Engineer: How does an antibody grip a site where greasy helical side chains sit among charged ones, beside an exposed loop? The target is a bacterial PadR transcription regulator C-terminal domain-containing protein.

Its sequence: MALSWQARPGIFQQQLERRRTFLQTELHREKETLRSILEEVGHAHHEAVWMVSLMIEQFRVELRWLGTLKRELPLRATARHPNYAPGQCL

The starting Fv, heavy chain (HC) and light chain (LC): VH: EVQLQQSGGELAKPGASVKMSCKSSGYGFSDRIMHWAKQAAGAGLEWIGYILPIVSLTAYNAAFKGKATLAADKSSSTAYMAAAALTSEDSAVYYCARQDIQRVEYWGQGTTLTVSS VL: DVLMTQAPLTLPVSLGDQASISCRSSQAILNSNGITFLEWYLQKPGQSPALLIYKVSNRASGVPDRFSGSGSGTDFTLKISRVEAEDLGVYYCFQMHGTPYTFGGGTKLEIK

A model of the two together, with the target as the first chain:
């Protein structure tokens, strides 16, 4: 039975990577949606363009935060647990 | 009135990179598509791609993917095109053109790029 | 890709003549909203392209009424009812139906 952070090292990293991959896929889809709207409407001054642009910005914000988290968590684990080797567990 | 002012002509050697600019005066830069086109000497117009500045959404002609990179700076109302790994075939006049509601109406004066060995 | 084929490549005229320039697309360019994003430009010697016609038949602001556009599907035409010296240059059609957007090869309007 694994009841400690040492018994499951990388499950949290796997969850972060799954979320990141999902968001990248959704961002790609929304960009393609925006391109399709621009081709259909023929200009960018339209409510649908603004709504999809908001979604794109929201995905970008979360992706930037996940990038920060991926960089910072190993450093925090090392700093809080002096004998803890980097990358073993978040 | 919208005016597009492009950067000055460029002389480059093969293998170099260049970045040219297109400054838009007036309003509406962020939510208007900016197109880029190439015209080699004595040739017709070739569409490179566009950028929508509000979210930096780009679309490229496949012939220019990996060659051209489009960018925009909303705070200065300026669009940019960078071209890398230059060859003599990249020698051309490059235009920016701004789309206004369902038509591409405003054109820059062009930037001449000369790539010489 | 949508190919745009212009004819003729060179069109010699006398001043006052009617001129007609053809643009044919390799596939129909009608958007699902019923709009055809087809434009015509004139590029005078040493100048940037200037918009003449948008959405097949609409004249841009300041374009004289001697210019007219027509067509549908794959076949489009620009007509000049009476050619003036200021009309000389290269004419391009341009489609924004789907990426990559494409120009026609150009038609040079020149004096006989």
């Amino acid at each position: 039975m694994a009841l400690s952070w040492q018994a499951r090292p990388g499950i949290f990293q796997q969850q972060l990577e799954r979320r990141r991959t999902f968001l990248q896929t959704e961002l790609h889809r929304e960009k393609e949606t925006l391109r399709s709207i621009l081709e259909e409407v023929g200009h960018a001054h339209h409510e649908a363009v603004w709504m999809v642009s908001l979604m794109i910005e929201q995905f970008r914000v979360e992706l930037r935060w996940l990038g920060t988290l991926k960089r910072e968590l190993p450093l925090r684990a090392t700093a809080r647990h002096p004998n803890y080797a980097p990358g073993q567990c978040l | 009135e919208v005016q597009l002012q492009q950067s000055g002509g460029e002389l480059a050697k093969p293998g170099a990179s260049v970045k040219m600019s297109c400054k838009s005066s007036g309003y509406g830069f962020s939510d208007r598509i900016m197109h880029w086109a190439k015209q080699a000497a004595g040739a017709g117009l070739e569409w490179i791609g566009y950028i929508l500045p509000i979210v930096s959404l780009t679309a490229y002609n496949a012939a220019f993917k990996g060659k051209a990179t489009l960018a925009a700076d909303k705070s200065s109302s300026t669009a940019y095109m960078a071209a890398a790994a230059l060859t003599s075939e990249d020698s051309a006049v490059y235009y920016c053109a701004r789309q206004d509601i369902q038509r591409v109406e405003y054109w820059g004066q062009g930037t001449t790029l000369t790539v010489s060995s | 890709d949508v190919l745009m084929t212009q004819a003729p490549l060179t069109l010699p005229v006398s001043l006052g003549d009617q001129a007609s320039i053809s643009c044919r697309s390799s596939q129909a360019i009608l958007n699902s909203n019923g709009i055809t994003f087809l434009e015509w430009y004139l590029q005078k010697p040493g100048q940037s392209p200037a918009l003449l016609i948008y959405k097949v038949s609409n004249r841009a602001s300041g374009v004289p009424d001697r210019f007219s556009g027509s067509g549908s599907g794959t076949d489009f035409t620009l007509k000049i009812s009476r050619v003036e010296a200021e009309d000389l240059g290269v004419y391009y059609c341009f489609q924004m139906h789907g990426t990559p957007y494409t120009f026609g090869g150009g038609t040079k309007l020149e004096i006989k």

Analyst: It has to cover the nonpolar surface while giving nearby polar groups hydrogen-bond partners. Every structure and outcome here is a model's prediction, not a measurement. Numbering runs sequentially along each chain, without an antibody scheme.

Engineer: Is it true that HC Leu52→Phe, in CDR-H2, leaves binding unaffected?

Analyst: No, predicted binding rises. Leucine touches target Leu38 and Ala44; phenylalanine keeps both and reaches Leu34 and Val49. The ring probably fills this hydrophobic patch more completely, outweighing lost hydrogen bonds to target His45 and Glu39. This candidate becomes the baseline.

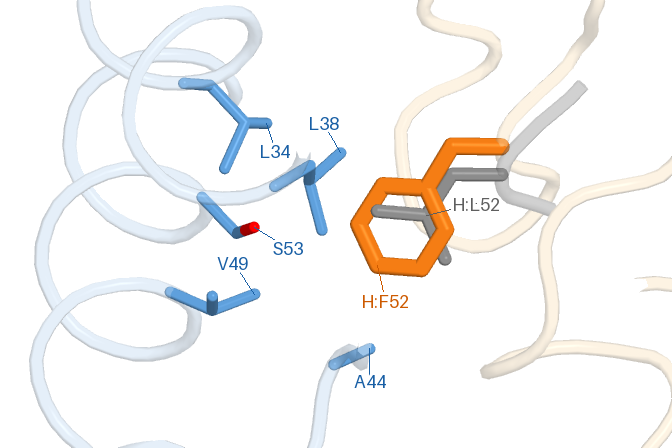
HC Leu52→Phe near target Leu34, Leu38, Ala44, Val49 and Ser53, with the old side chain gray, the new one orange and the target blue. The close-ups each come from a single predicted structure, whose polar contacts are dashed; only those that persist from model to model count as bonds in the text.

Engineer: What is the impact of HC Asp31→Tyr, HC Tyr50→Gln and LC Gly98→Tyr together?

Analyst: Predicted binding strength falls sharply. HC Asp31 rests against target His45, which tyrosine only grazes, and the other new residues find no lasting partner. HC Gln102 also loses its hydrogen bonds to the target backbone at Val41 and Gly42. The blame cannot be assigned to one mutation.

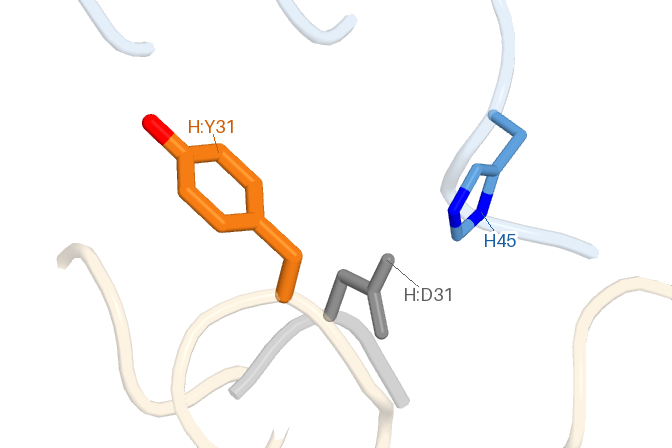
HC Asp31→Tyr beside target His45.

Engineer: Might LC Ser32→Tyr, in CDR-L1, be expected to bind more poorly?

Analyst: Yes, much poorer binding is expected. Serine hydrogen-bonds to target Glu40 through both side chain and backbone. With tyrosine, no reliable binding arrangement emerges. A rigid ring may not fit here, though that is only an inference.

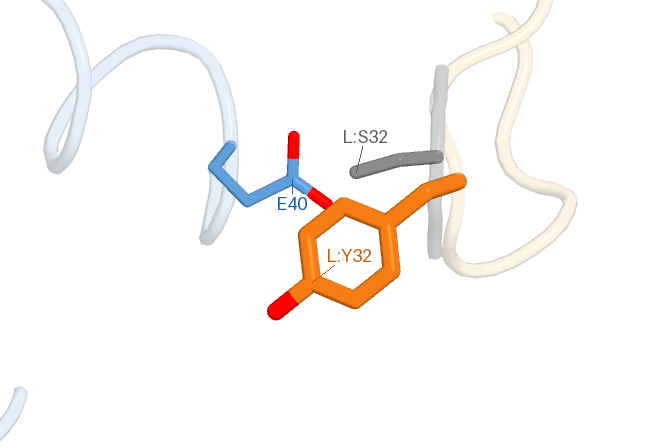
LC Ser32→Tyr beside target Glu40.

Engineer: Is the binder improved by LC Met96→Asn, in CDR-L3?

Analyst: It appears not; modelled binding worsens. Methionine only brushes target Glu39, and asparagine makes no stable contact. However, LC Asn31 and Asn33 lose hydrogen bonds at target Glu39 and Glu40, so methionine may support the neighboring CDR-L1.

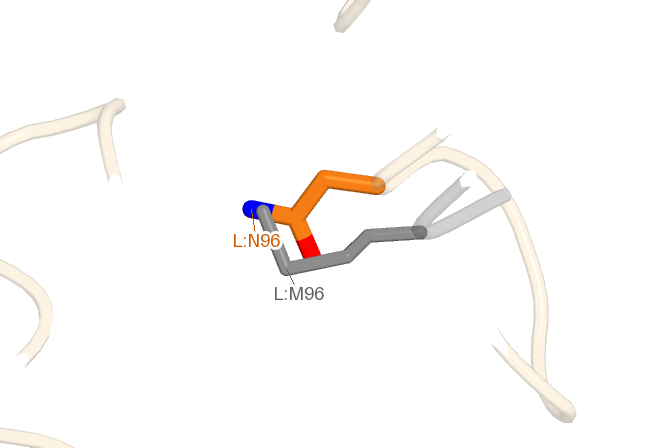
LC Met96→Asn, with no target residue close enough to show.

Engineer: Do HC Asp31→Asn, Arg32→Lys and Val55→Thr reduce the hold on the target?

Analyst: Yes, the predicted hold is greatly reduced, with no dependable placement of the antibody. In the baseline, HC Asp31 and Arg32 engage target His45, while HC Val55 lies against target Ser53, Ile56 and Glu57. Threonine puts a hydroxyl into that packing, a possible cost, but the mutations are not separated.

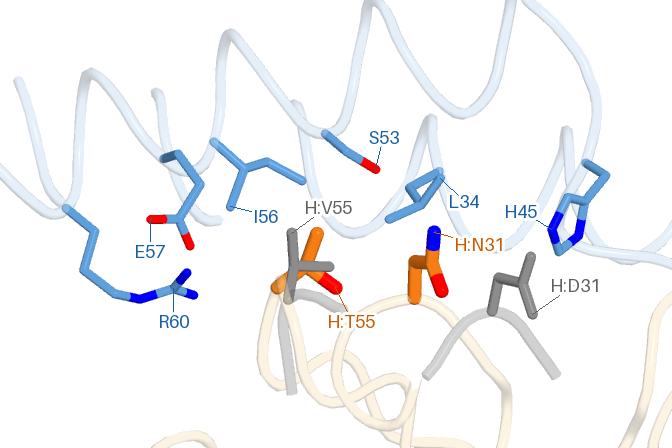
HC Val55→Thr and Asp31→Asn with target Leu34, His45, Ser53, Ile56, Glu57 and Arg60.

Engineer: Compared with the baseline, do HC Gln102→Arg and LC Tyr101→Arg improve binding?

Analyst: No, computed binding declines. HC Gln102, in CDR-H3, hydrogen-bonds to the target backbone at Val41 and Gly42, and LC Tyr101 to target Glu39. The arginines lose those bonds and make only glancing contact. Positive charge near an acidic patch seems a poor substitute for well-placed hydrogen bonds.

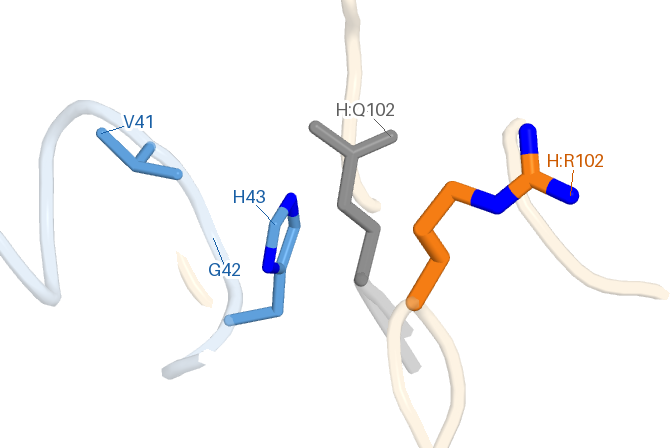
HC Gln102→Arg near target Val41, Gly42 and His43.

Engineer: Would HC Ile33→Leu, LC Ser32→Lys and LC Gly98→Arg leave binding unaffected?

Analyst: No, predicted binding rises, and all three enter the baseline. Leucine keeps isoleucine's contact with target Leu38. Lysine lies against target Glu40, giving up serine's hydrogen bonds, and arginine, like glycine, skims target Glu39. No new bonds explain the gain. General attraction to the glutamates is plausible, but no mutation earns individual credit.

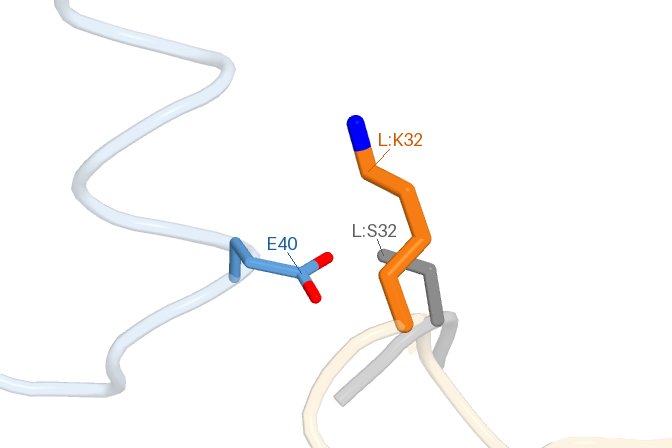
LC Ser32→Lys beside target Glu40.

Engineer: What do HC Leu33→Pro and Ser56→Thr do to binding strength?

Analyst: It drops steeply in the prediction, which yields no trustworthy complex. In the baseline, HC Leu33 covers target Leu38 and HC Ser56 is only marginally near target Arg60. Proline could distort CDR-H1 by restricting its backbone, although threonine may contribute.

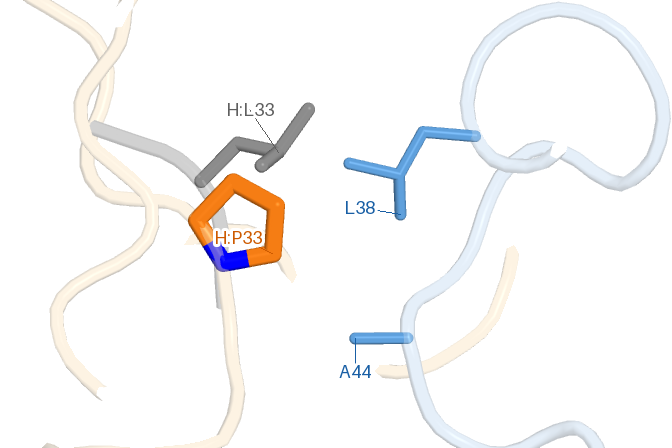
HC Leu33→Pro near target Leu38 and Ala44.

Engineer: Might HC Tyr50→Phe be expected to bind more poorly?

Analyst: Yes, far poorer binding is expected. Tyrosine has only slight contact with target Arg35 and Leu38, whereas phenylalanine settles against Leu38, and LC Thr99 gains a hydrogen bond to target Glu39. These contacts do not explain the loss. The hydroxyl may serve a structural role within the antibody.

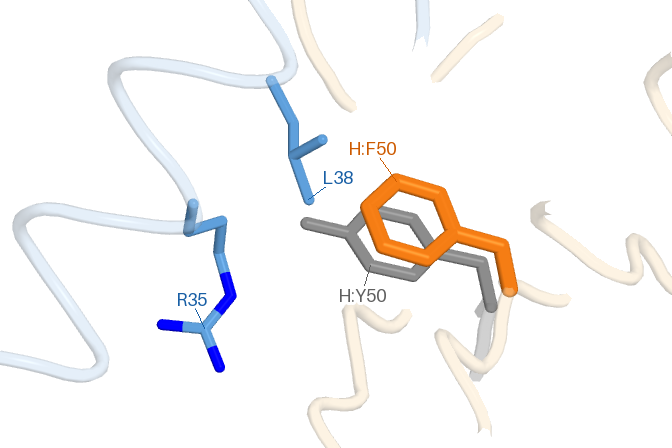
HC Tyr50→Phe near target Arg35 and Leu38.

Engineer: Is the binder improved by HC Ile101→Thr, in CDR-H3?

Analyst: It appears not; predicted binding hardly changes, so isoleucine stays. It leans on target His43, while the smaller, polar threonine just grazes Gly42 and His43. That packing seems to contribute little.

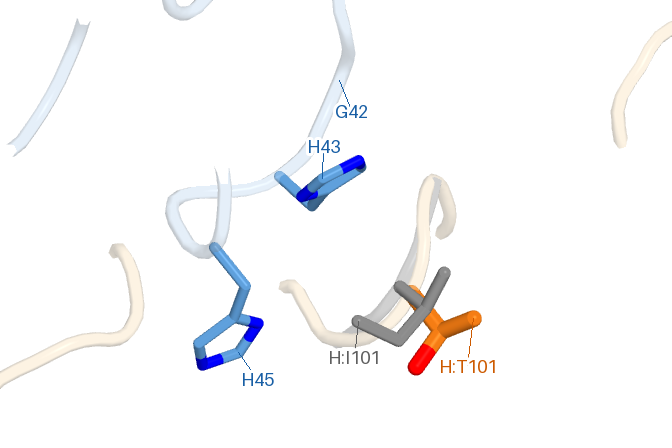
HC Ile101→Thr near target Gly42, His43 and His45.

Engineer: Does HC Arg32→Ala, in CDR-H1, weaken the hold?

Analyst: No, the modelled hold is about the same, and the baseline stands. Arginine has only a faint contact with target His45 in this baseline, so losing it with alanine probably costs little.

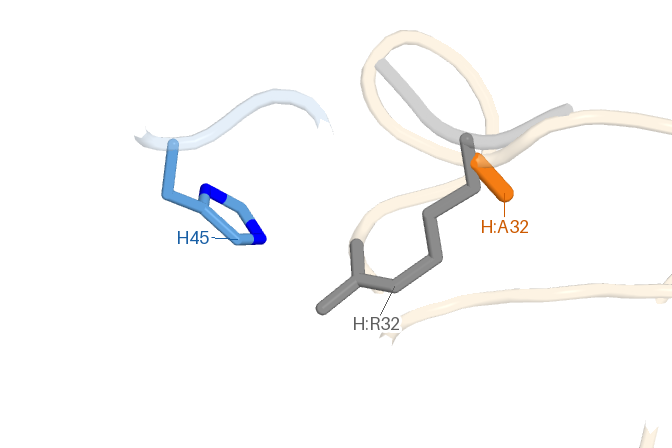
HC Arg32→Ala beside target His45.

Engineer: Against the baseline, do HC Asp31→Trp and Ile101→Asp improve binding?

Analyst: Yes, predicted binding improves, and both are carried forward. Position 31 trades contact with target His45 for packing against Ala44 and Trp50. Aspartate at 101 gives up isoleucine's packing on target His43 and scarcely meets the loop. Burying nonpolar surface under the broad indole is an appealing explanation, but tryptophan is not tested alone.

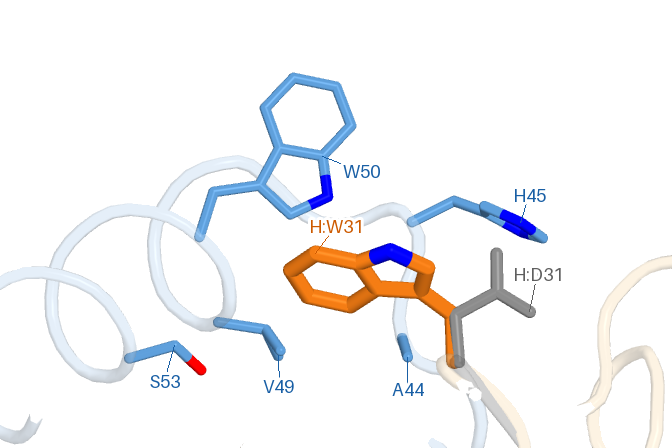
HC Asp31→Trp near target Ala44, His45, Val49, Trp50 and Ser53.

Engineer: Is it true that HC Phe52→Met with LC Phe37→Trp leaves binding unaffected?

Analyst: No, predicted binding drops a long way. Methionine keeps target Leu34, Leu38 and Val49 but loses Ala44. Tryptophan retains phenylalanine's contacts with target Val41 and Gly42 and adds a hydrogen bond to the Glu39 backbone. The contacts hardly account for so large a fall; either replacement may fit less well.

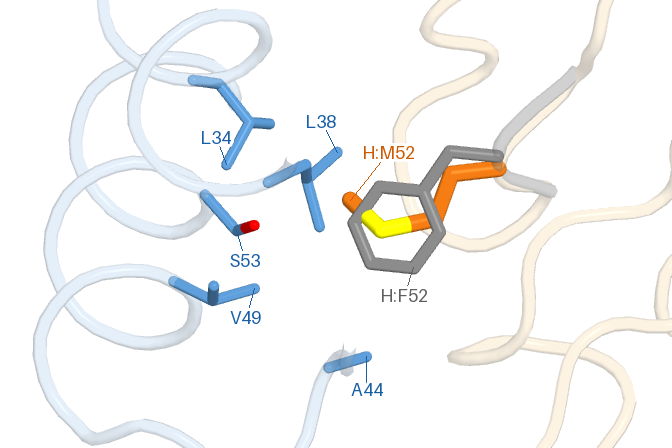
HC Phe52→Met among target Leu34, Leu38, Ala44, Val49 and Ser53.

Engineer: What is the impact of HC Leu57→Phe, in CDR-H2?

Analyst: Computed binding strength decreases. Both side chains lie along target Lys31, Leu34 and Arg35. With the ring, however, HC Phe52 loses target Leu38, and the HC Thr58 backbone loses its hydrogen bond to target Arg35. The extra bulk probably shifts CDR-H2 on the helix.

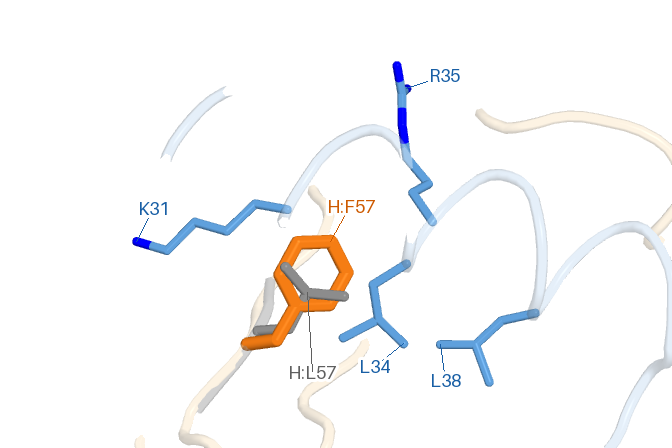
HC Leu57→Phe against target Lys31, Leu34, Arg35 and Leu38.

Engineer: Might HC Leu57→Phe paired with LC Met96→Arg bind more poorly than the baseline?

Analyst: Yes, poorer binding is expected. Arginine only brushes target Glu39 and Gly42, adding little to methionine's contact. The same HC Phe52 and Thr58 contacts disappear, and HC Gln102 loses its backbone bond to target Gly42.

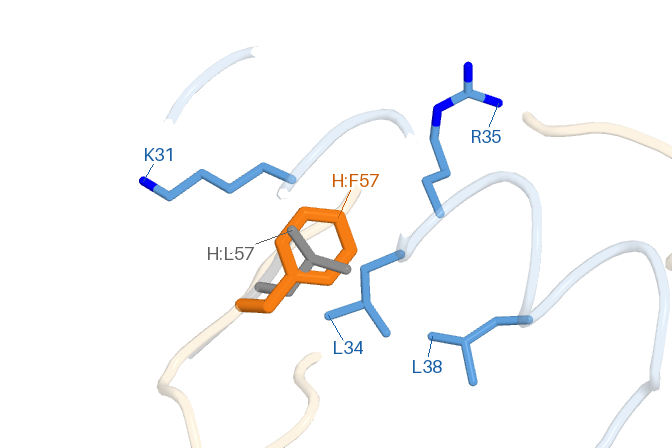
HC Leu57→Phe, from the paired candidate, with target Lys31, Leu34, Arg35 and Leu38.

Engineer: Is the binder improved by HC Leu57→Phe, HC Gln99→Asn and LC Lys32→Ser?

Analyst: It appears not; predicted binding worsens. Asparagine keeps glutamine's bond to the target Gly42 backbone, and serine restores one to target Glu40. HC Phe57 now reaches target Leu38, but HC Phe52 loses both Leu34 and Leu38, and the HC Thr58 bond is again absent. The recurring losses suggest that the two rings compete for room.

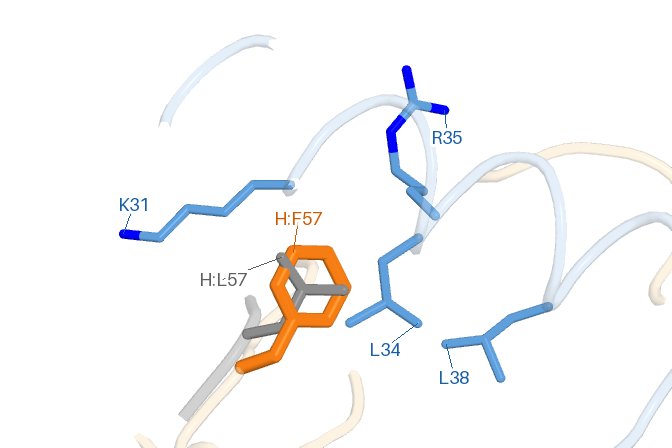
HC Leu57→Phe, from the triple mutant, with target Lys31, Leu34, Arg35 and Leu38.

Engineer: Do HC Val55→Ile and Gln99→Asn reduce the hold?

Analyst: Yes, the modelled hold is reduced. Isoleucine adds target Ile56 to valine's contacts with Ser53 and Glu57, and asparagine still bonds to target Gly42. Yet HC Phe52 loses target Leu38. Perhaps the shorter amide must pull the antibody out of position to reach its partner, but either mutation could be responsible.

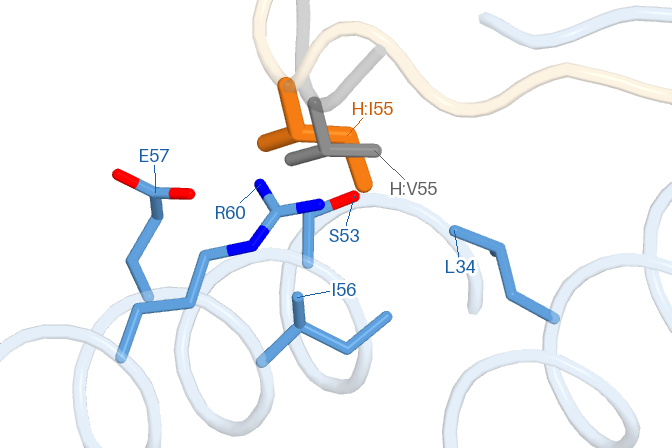
HC Val55→Ile, from the candidate with HC Gln99→Asn, near target Leu34, Ser53, Ile56, Glu57 and Arg60.

Engineer: Compared with the baseline, does HC Val55→Ile with LC His97→Tyr improve binding?

Analyst: No, predicted binding is on a par, so neither is kept. Isoleucine adds target Leu34 and Ile56 and preserves the backbone bond to target Arg60. Tyrosine, like histidine, only skims target Glu39, and LC Thr99 loses its backbone bond there. Isoleucine seems tolerable, which casts suspicion on HC Asn99 in the previous candidate without proving it.

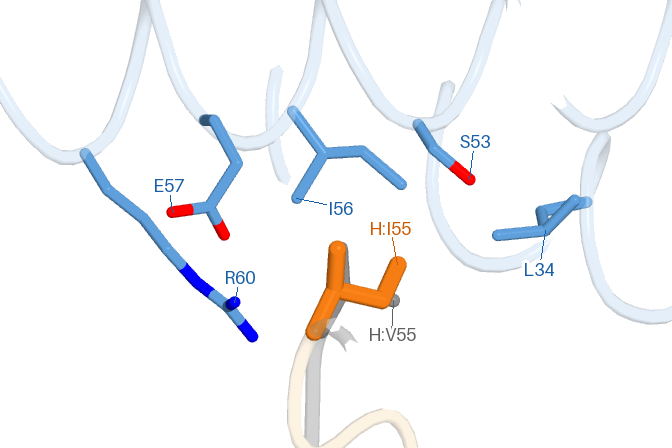
HC Val55→Ile, from the candidate with LC His97→Tyr, near target Leu34, Ser53, Ile56, Glu57 and Arg60.

Engineer: Which design comes out best overall?

Analyst: The baseline carrying HC Asp31→Trp, Ile33→Leu, Leu52→Phe and Ile101→Asp, with LC Ser32→Lys and Gly98→Arg. Its interface is confidently modelled, and it is predicted to bind far better than the start.

Its sequence: VH: EVQLQQSGGELAKPGASVKMSCKSSGYGFSWRLMHWAKQAAGAGLEWIGYIFPIVSLTAYNAAFKGKATLAADKSSSTAYMAAAALTSEDSAVYYCARQDDQRVEYWGQGTTLTVSS VL: DVLMTQAPLTLPVSLGDQASISCRSSQAILNKNGITFLEWYLQKPGQSPALLIYKVSNRASGVPDRFSGSGSGTDFTLKISRVEAEDLGVYYCFQMHRTPYTFGGGTKLEIK

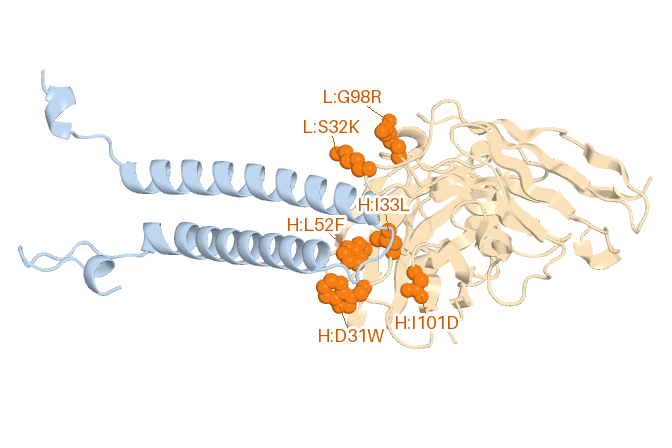
The whole final complex, with the target pale blue, the binder pale orange and side chains that differ from the start as orange spheres.

Engineer: What does this target want from a binder?

Analyst: The predictions favor a fitted hydrophobic center: phenylalanine at HC 52 over target Leu34, Leu38, Ala44 and Val49, flanked by leucine at HC 57 and a compact aliphatic residue at HC 55. The backbones of HC 55 and 58 bond to target Arg60 and Arg35. The best design also sets HC Trp31 against target Trp50.

Around the target loop, they favor neutral hydrogen-bonding groups. HC Gln99 and Gln102 meet the backbone at Gly42 and Val41, LC Asn31 and Asn33 meet it at Glu40, and LC Thr99 and Tyr101 engage Glu39. LC Phe37 covers target Val41 and Gly42. Positive residues at LC 32 and 98 suit the acidic edge, though their benefit appears only in combination, while HC 32 and 101 seem permissive.

The predictions argue against phenylalanine at HC 57, tyrosine at LC 32, asparagine at LC 96 and removing the HC Tyr50 hydroxyl. Added contacts count for little when they come at the expense of HC Phe52's packing or the hydrogen bonds around it.